Engineer: How does a helical binder cover a patch of greasy side chains while also accommodating the acids and lysines around it? That is the problem posed by this site on a TFIIEalpha/SarR/Rpc3 HTH domain-containing protein.

The target sequence is: MNTYNEKEIIHYPNLRTMLMVEKILRDADKMIDREELKRRLPTKVMHQTLNLILKYLEEKGMIIDSHKGILWIYNPSPKLKKAIENAREI

The starting design, a 91-residue minibinder, is: MSELIEAIREALDYQEGISEVSRRKIEVALDYLEEDAGRLSDEMKRSILRFMLSELKKFASRDDEKFREALRRAREERYISEEEVRYFLRR

The predicted pose of the binder on its target:
Amino acid sequence: MNTYNEKEIIHYPNLRTMLMVEKILRDADKMIDREELKRRLPTKVMHQTLNLILKYLEEKGMIIDSHKGILWIYNPSPKLKKAIENAREI
Amino acid sequence: MSELIEAIREALDYQEGISEVSRRKIEVALDYLEEDAGRLSDEMKRSILRFMLSELKKFASRDDEKFREALRRAREERYISEEEVRYFLRR
Repeated sequence: MNTYNEKEIIHYPNLRTMLMVEKILRDADKMIDREELKRRLPTKVMHQTLNLILKYLEEKGMIIDSHKGILWIYNPSPKLKKAIENAREI
Repeated sequence: MSELIEAIREALDYQEGISEVSRRKIEVALDYLEEDAGRLSDEMKRSILRFMLSELKKFASRDDEKFREALRRAREERYISEEEVRYFLRR
């Protein structure tokens, strides 16, 4: 078993876990850290998986991941949605 | 950007009735923006700015001079549109 085998597992986030993390952060009234986030998750999430999810959310401009905590910042305005609709022509 | 960050800090300091939670959120966002402005995308900068302005809007009075100055600078630097300025000034 010197070739790739079942022991080498790539831990990518599944959609359900990503949605749960997003919901917890979106619904939090204040900044929370990784320990609090793990406590609020209904399932155990590997450290590497959580870091991938947080990096993805940060790259999309939805959170700030700081040493002081994780902050939900995403807030698309109704005007942005309206501007997109106005730019479309049928 | 540094002048816009300072304008937002002044608007925040003007808010004597702001909740401690909201104040800390804005402070963390300001520090993040200041430390990383050169490497942040325009999209990320806009997201952070919109977040901070939305939090300030919750507490700013109708004639809040500092909040209006922050909006003016954000518009002048083209981070928000004239439509967004009107949105943030709406009661």

Analyst: Burying nonpolar surface is generally favorable, but a charged group stripped of water needs a partner. The starting design meets the site with helices 2 and 3, and with part of helix 5. All the structures and binding changes here come from computation, not measurement.

Engineer: Binder E83, in helix 5, has no lasting contact with the target. Should I expect E83D to leave binding intact, or change it?

Analyst: Leave it intact, by the prediction. The shorter acid finds no steady partner either, which probably explains the result. Binder R24 loses its contact with target M31 at no apparent cost. The starting design remains the running best.

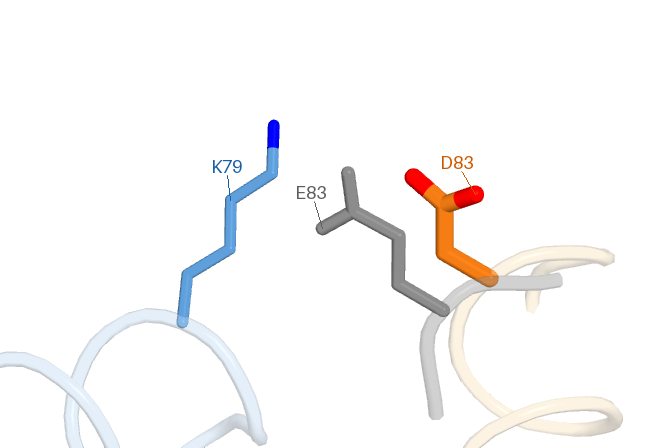
E83D is shown with target K79, with the old side chain in gray, the new one in orange and the target residue in blue. Dashes in these pictures mark polar contacts in a single prediction; some don't hold up in repeat predictions, and the text doesn't count them.

Engineer: Binder F51, in helix 3, rests against target L71 and I73. What does F51G do to affinity?

Analyst: It lowers predicted affinity sharply, and the candidate cannot be placed on the target with any confidence. Glycine removes the whole side chain and also tends to destabilize helices, so both effects may contribute. F51 stays.

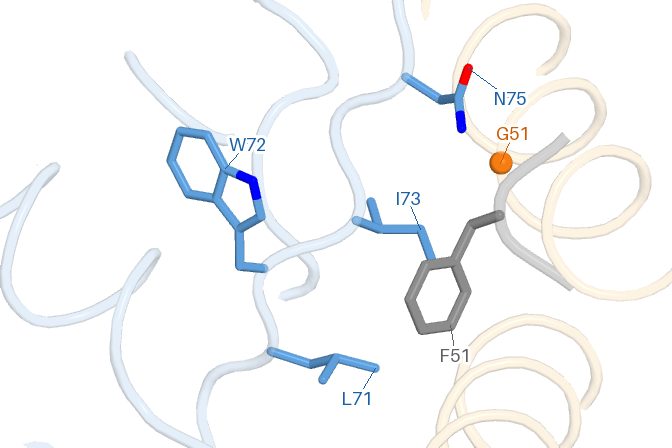
F51G is shown with target L71, W72, I73 and N75.

Engineer: In helix 2, binder Y32 hydrogen bonds to target E58 and lies against target I64. Could Y32G weaken the interaction?

Analyst: Yes, it is predicted to weaken it greatly, and again no reliable bound arrangement emerges. Tyrosine offers a ring to the isoleucine and a hydroxyl to the acid. Glycine supplies neither and may loosen the helix, so this mutation cannot tell us which loss matters most. Y32 is retained.

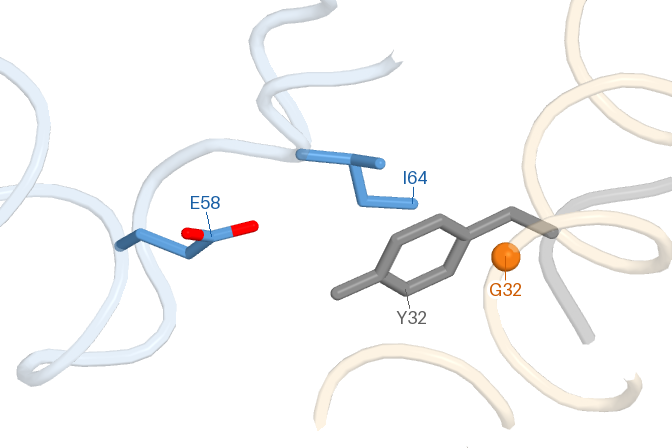
Y32G is shown with target E58 and I64.

Engineer: Binder D31, also in helix 2, forms a salt bridge with target K68. How would you describe the impact of D31E?

Analyst: Negligible, according to the model. Glutamate makes the same bridge, while binder V28 loses touch with that lysine. A flexible lysine can presumably meet an acid of either length. The running best is unchanged.

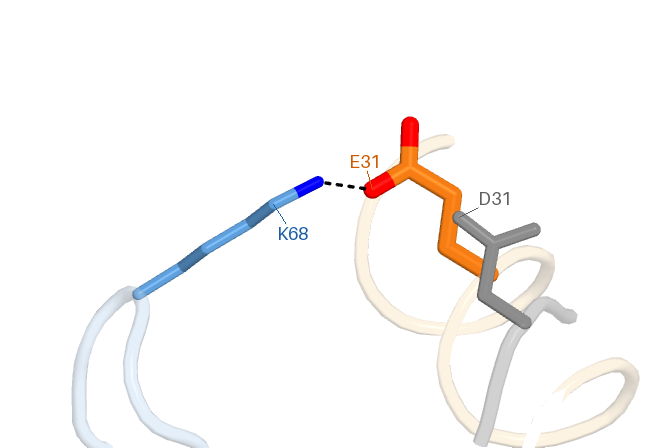
D31E is shown with target K68.

Engineer: Earlier in helix 2, binder V21 leans on target K30. Would V21N hurt how this binder sticks?

Analyst: No, it is actually predicted to help. N21 gives up that contact and hydrogen bonds to the backbone of target D29. Binder K25 switches from the backbone of D29 to a salt bridge with its side chain, and binder S47 gains contact with target G61. The amide probably suits this polar loop because it can satisfy the backbone and leave the lysine free to pair with the acid. V21N enters the running best.

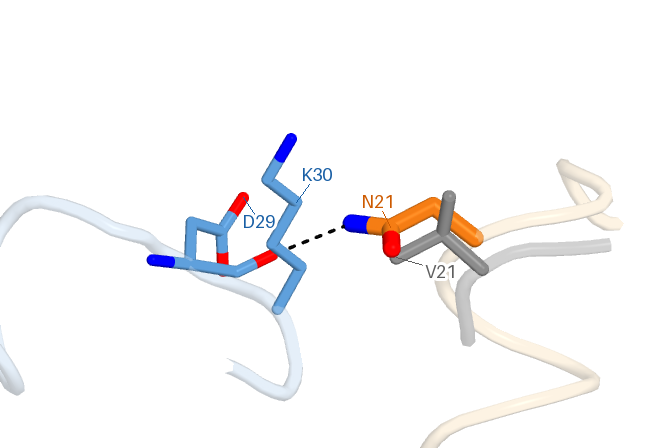
V21N is shown with target D29 and K30.

Engineer: Binder Y87, in helix 5, sits against target P78. Give me a call on Y87T: keep, cut, or indifferent?

Analyst: Indifferent; predicted binding is flat. Threonine still reaches the proline, and the backbone of binder R50 gains a hydrogen bond to target N75. The proline contact apparently does not need a ring. With no advantage to the swap, Y87 stays.

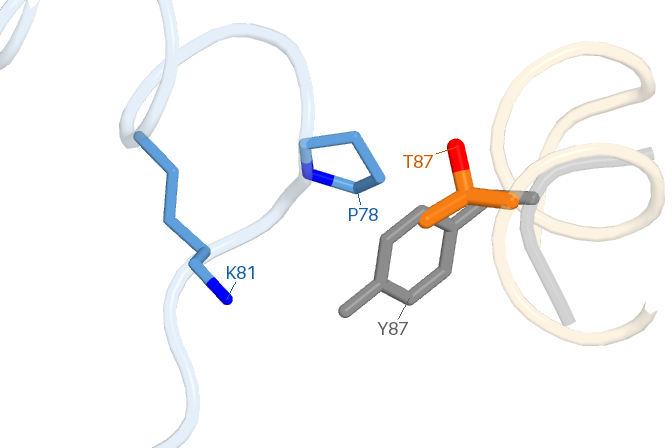
Y87T is shown with target P78 and K81.

Engineer: Binder E43, in helix 3, has no steady partner on the target. Should I expect E43Q to change binding?

Analyst: Expect it to leave binding intact. Glutamine only grazes target K60, so the position is probably too peripheral for its charge to matter much. The mutation is not carried forward.

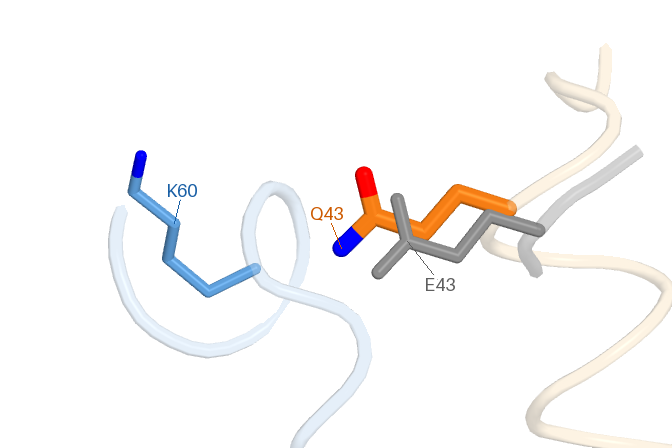
E43Q is shown with target K60.

Engineer: Back to binder F51 and its contacts with target L71 and I73. What does F51I do to affinity?

Analyst: It lowers it a great deal in the prediction. Isoleucine touches target I73 and N75 but misses L71. Binder K25 loses its salt bridge to target D29, binder Y32 its hydrogen bond to target E58, and binder M44 its contact with target I73. New contacts from binder N21, V28 and I48 do not compensate. A short, branched side chain seems to fit badly enough to disturb other parts of the interface, so F51 remains.

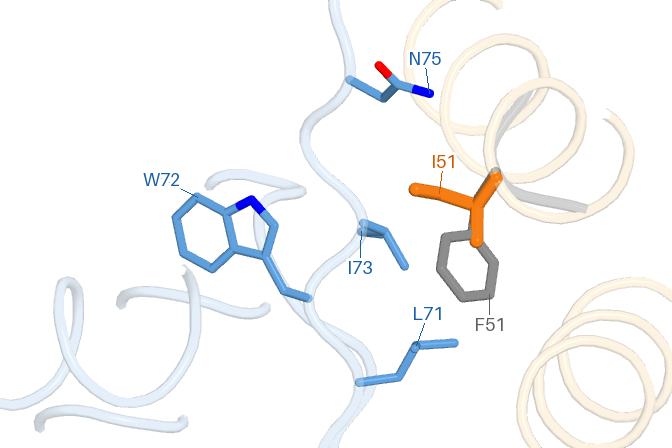
F51I is shown with target L71, W72, I73 and N75.

Engineer: With N21 in the binder, its D31 still pairs with target K68. Could D31E weaken the interaction in this setting?

Analyst: Unlikely; computed binding stays similar. Glutamate preserves the salt bridge, and its extra methylene appears to add nothing. The running best keeps D31.

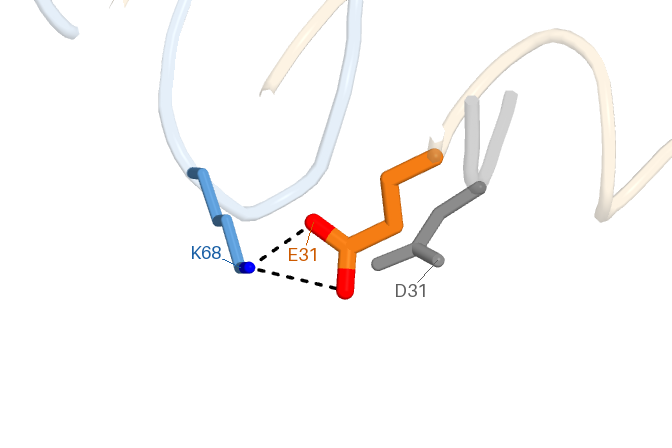
D31E is shown with target K68.

Engineer: Binder E84, in helix 5, touches target P78. How would you describe the impact of E84Y?

Analyst: Most likely negligible, going by the prediction. Tyrosine covers target S77 as well as P78, and binder S47 gains a hydrogen bond to the backbone of target G61. The contacts alone do not explain why those additions bring no benefit. E84 stays.

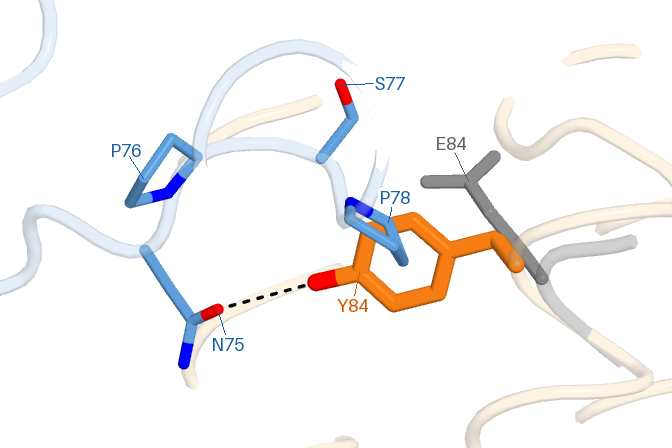
E84Y is shown with target N75, P76, S77 and P78.

Engineer: Binder Y87 still rests on target P78. Would Y87M hurt how the binder sticks?

Analyst: No, the model suggests no real effect. Methionine keeps the proline contact, as threonine does, so this spot seems to accept quite different shapes. The running best is unchanged.

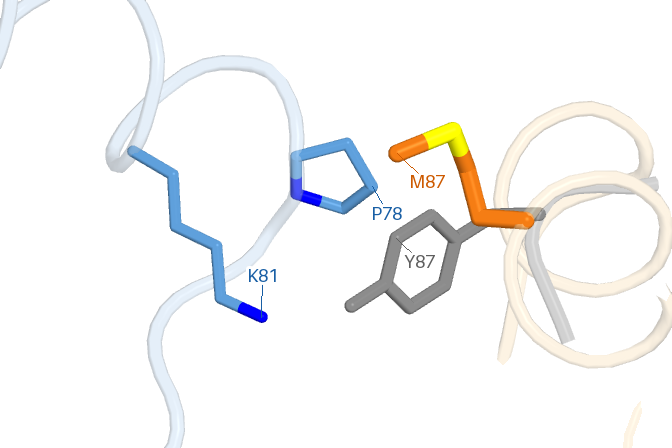
Y87M is shown with target P78 and K81.

Engineer: Binder V28, in helix 2, contacts target M31. Give me a call on V28E: keep, cut, or indifferent?

Analyst: Keep; predicted binding improves. Glutamate also lies against M31, and binder K25 now nestles against target D29 and K30. E28 makes no salt bridge to the target, so charge pairing is not an evident explanation. Its longer reach or its greater preference for a helix may help. The running best now carries V21N/V28E.

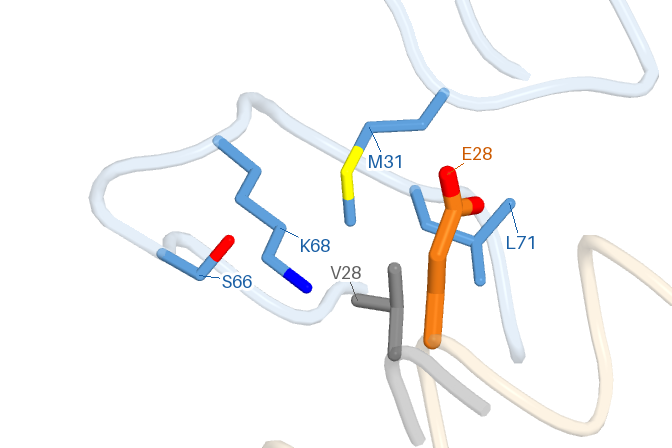
V28E is shown with target M31, S66, K68 and L71.

Engineer: In that design, binder F51 still spans target L71 and I73. Should I expect F51L to leave binding intact, or change it?

Analyst: Change it, and much for the worse, the model says. Leucine holds only I73. Binder S47 leaves target G61, and binder R50 loses its hydrogen bond to the backbone of target N75. Binder Y87 moves from target P78 to K79 and L80, and binder F88 also meets L80. Being hydrophobic is apparently not enough without the breadth of the ring. F51 is retained.

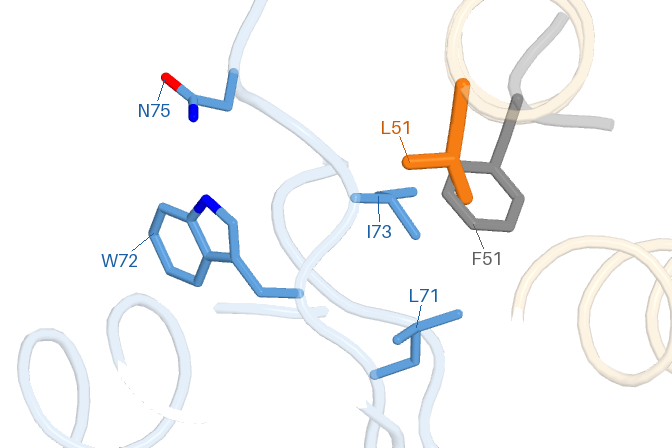
F51L is shown with target L71, W72, I73 and N75.

Engineer: Starting from the same ring against target L71 and I73, what does F51M do to affinity?

Analyst: It lowers predicted affinity, though less severely than the other replacements. Methionine keeps I73 and loses L71. Binder S47 gains a hydrogen bond to the backbone of target G61, and binder R50 touches target S77. A flexible chain may adapt better than a branched one while still failing to cover both partners. F51 stays.

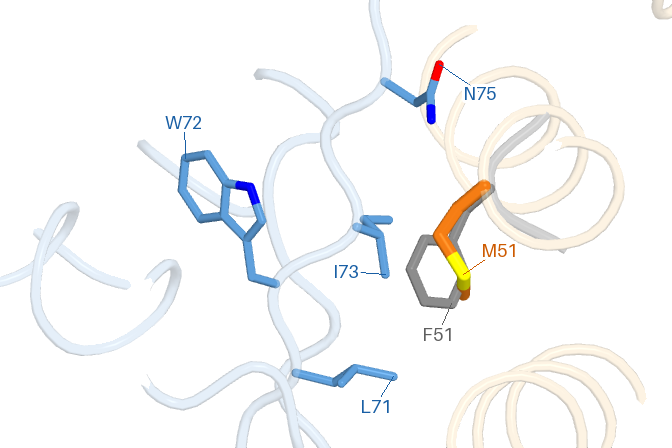
F51M is shown with target L71, W72, I73 and N75.

Engineer: Binder R90 sits in a loop near the chain's end, without a consistent target contact. Could R90S weaken the interaction?

Analyst: Unlikely; it is expected to stay similar. Serine has no stable partner either, so there is probably little to gain or lose. The mutation is set aside.

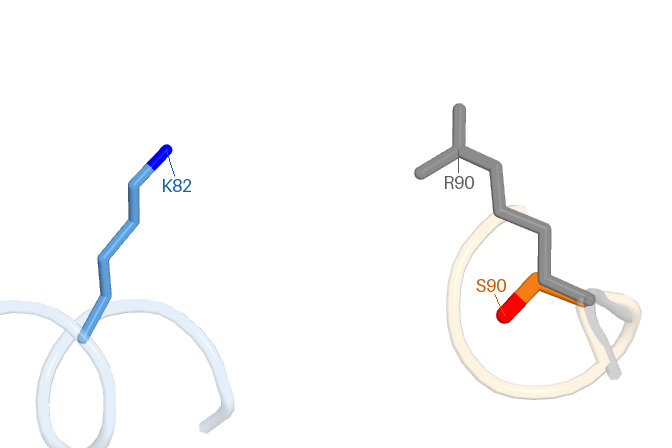
R90S is shown with target K82.

Engineer: Binder E28, in helix 2, currently lies against target M31. How would you describe the impact of E28F?

Analyst: Positive, according to the prediction. Phenylalanine keeps M31 and also reaches target I64, K68, G69 and L71, and the binder shifts on the target. Binder E35 takes over the salt bridge to K68 from binder D31. Binder R50 trades its hydrogen bond to target N75 for contact with target I84, binder E83 meets target A83, and binder Y87 leaves target P78.

The ring probably fills a largely nonpolar space that valine and glutamate only partly occupy, although the shift may contribute too. This candidate becomes the running best.

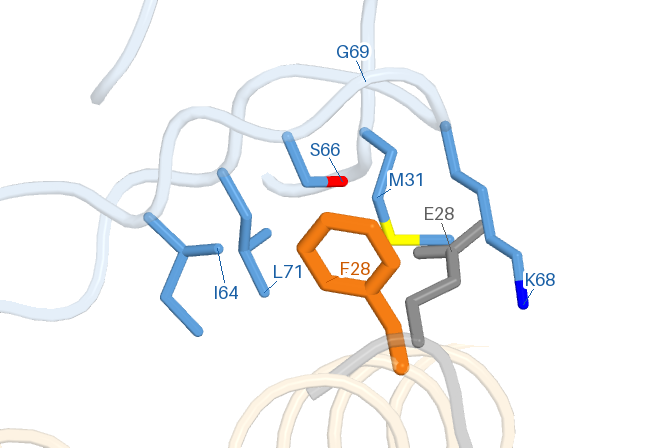
E28F is shown with target M31, I64, S66, K68, G69 and L71.

Engineer: Binder D31 now only brushes target K68. Would D31E hurt how this version sticks?

Analyst: No, it is predicted to have no real effect. The longer acid recovers the salt bridge to K68, but binder E35 loses its own, so one pairing seems simply to replace the other. D31 stays.

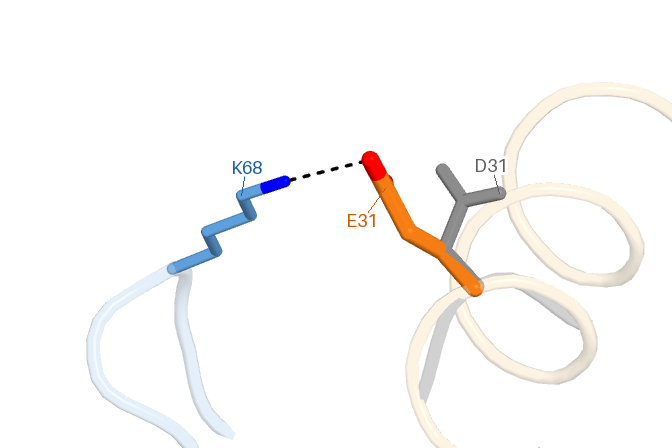
D31E is shown with target K68.

Engineer: That leaves binder E35, in helix 2, bridging to target K68. Give me a call on E35Y: keep, cut, or indifferent?

Analyst: Indifferent; modelled binding is flat. Tyrosine gives up the bridge and finds no lasting contact. That suggests the bridge contributes little, as is common for ion pairs exposed to water. The running best keeps E35.

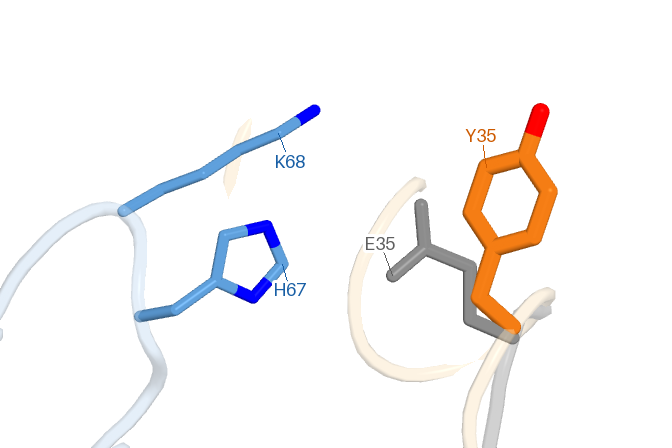
E35Y is shown with target H67 and K68.

Engineer: Which design comes out best overall?

Analyst: The one carrying V21N/V28F relative to the start. It is predicted to bind far better than the starting design, and its interface is modelled with confidence.

Its sequence is: MSELIEAIREALDYQEGISENSRRKIEFALDYLEEDAGRLSDEMKRSILRFMLSELKKFASRDDEKFREALRRAREERYISEEEVRYFLRR

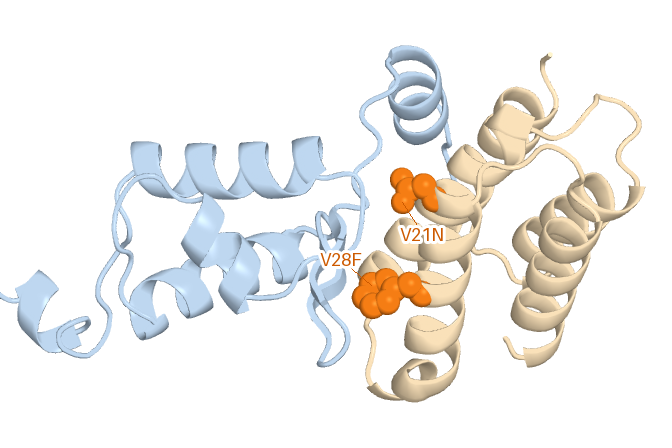
The whole final complex is shown with the target in pale blue, the binder in pale orange and the side chains changed by V21N/V28F as orange spheres.

Engineer: So what does this target want from a binder?

Analyst: The predictions favor aromatic side chains over its nonpolar strand residues. Binder F51 spans target L71 and I73, and binder F28 covers target M31, I64 and L71. Binder Y32 lies on target I64 while hydrogen bonding to target E58, although its only comparison is with glycine. At the neighboring loop, they favor an asparagine at binder position 21 for the backbone of target D29, accompanied by binder K25 pairing with that acid's side chain.

The remaining positions sampled look tolerant. Mutations at binder 31, 35, 43, 83, 84, 87 and 90 leave predicted binding about level, even where contacts are added, though the helix 5 comparisons all precede the shift that comes with F28. What the predictions disfavor is glycine at binder 32 or 51, or an aliphatic substitute for the ring at 51, where shape appears to matter along with hydrophobicity.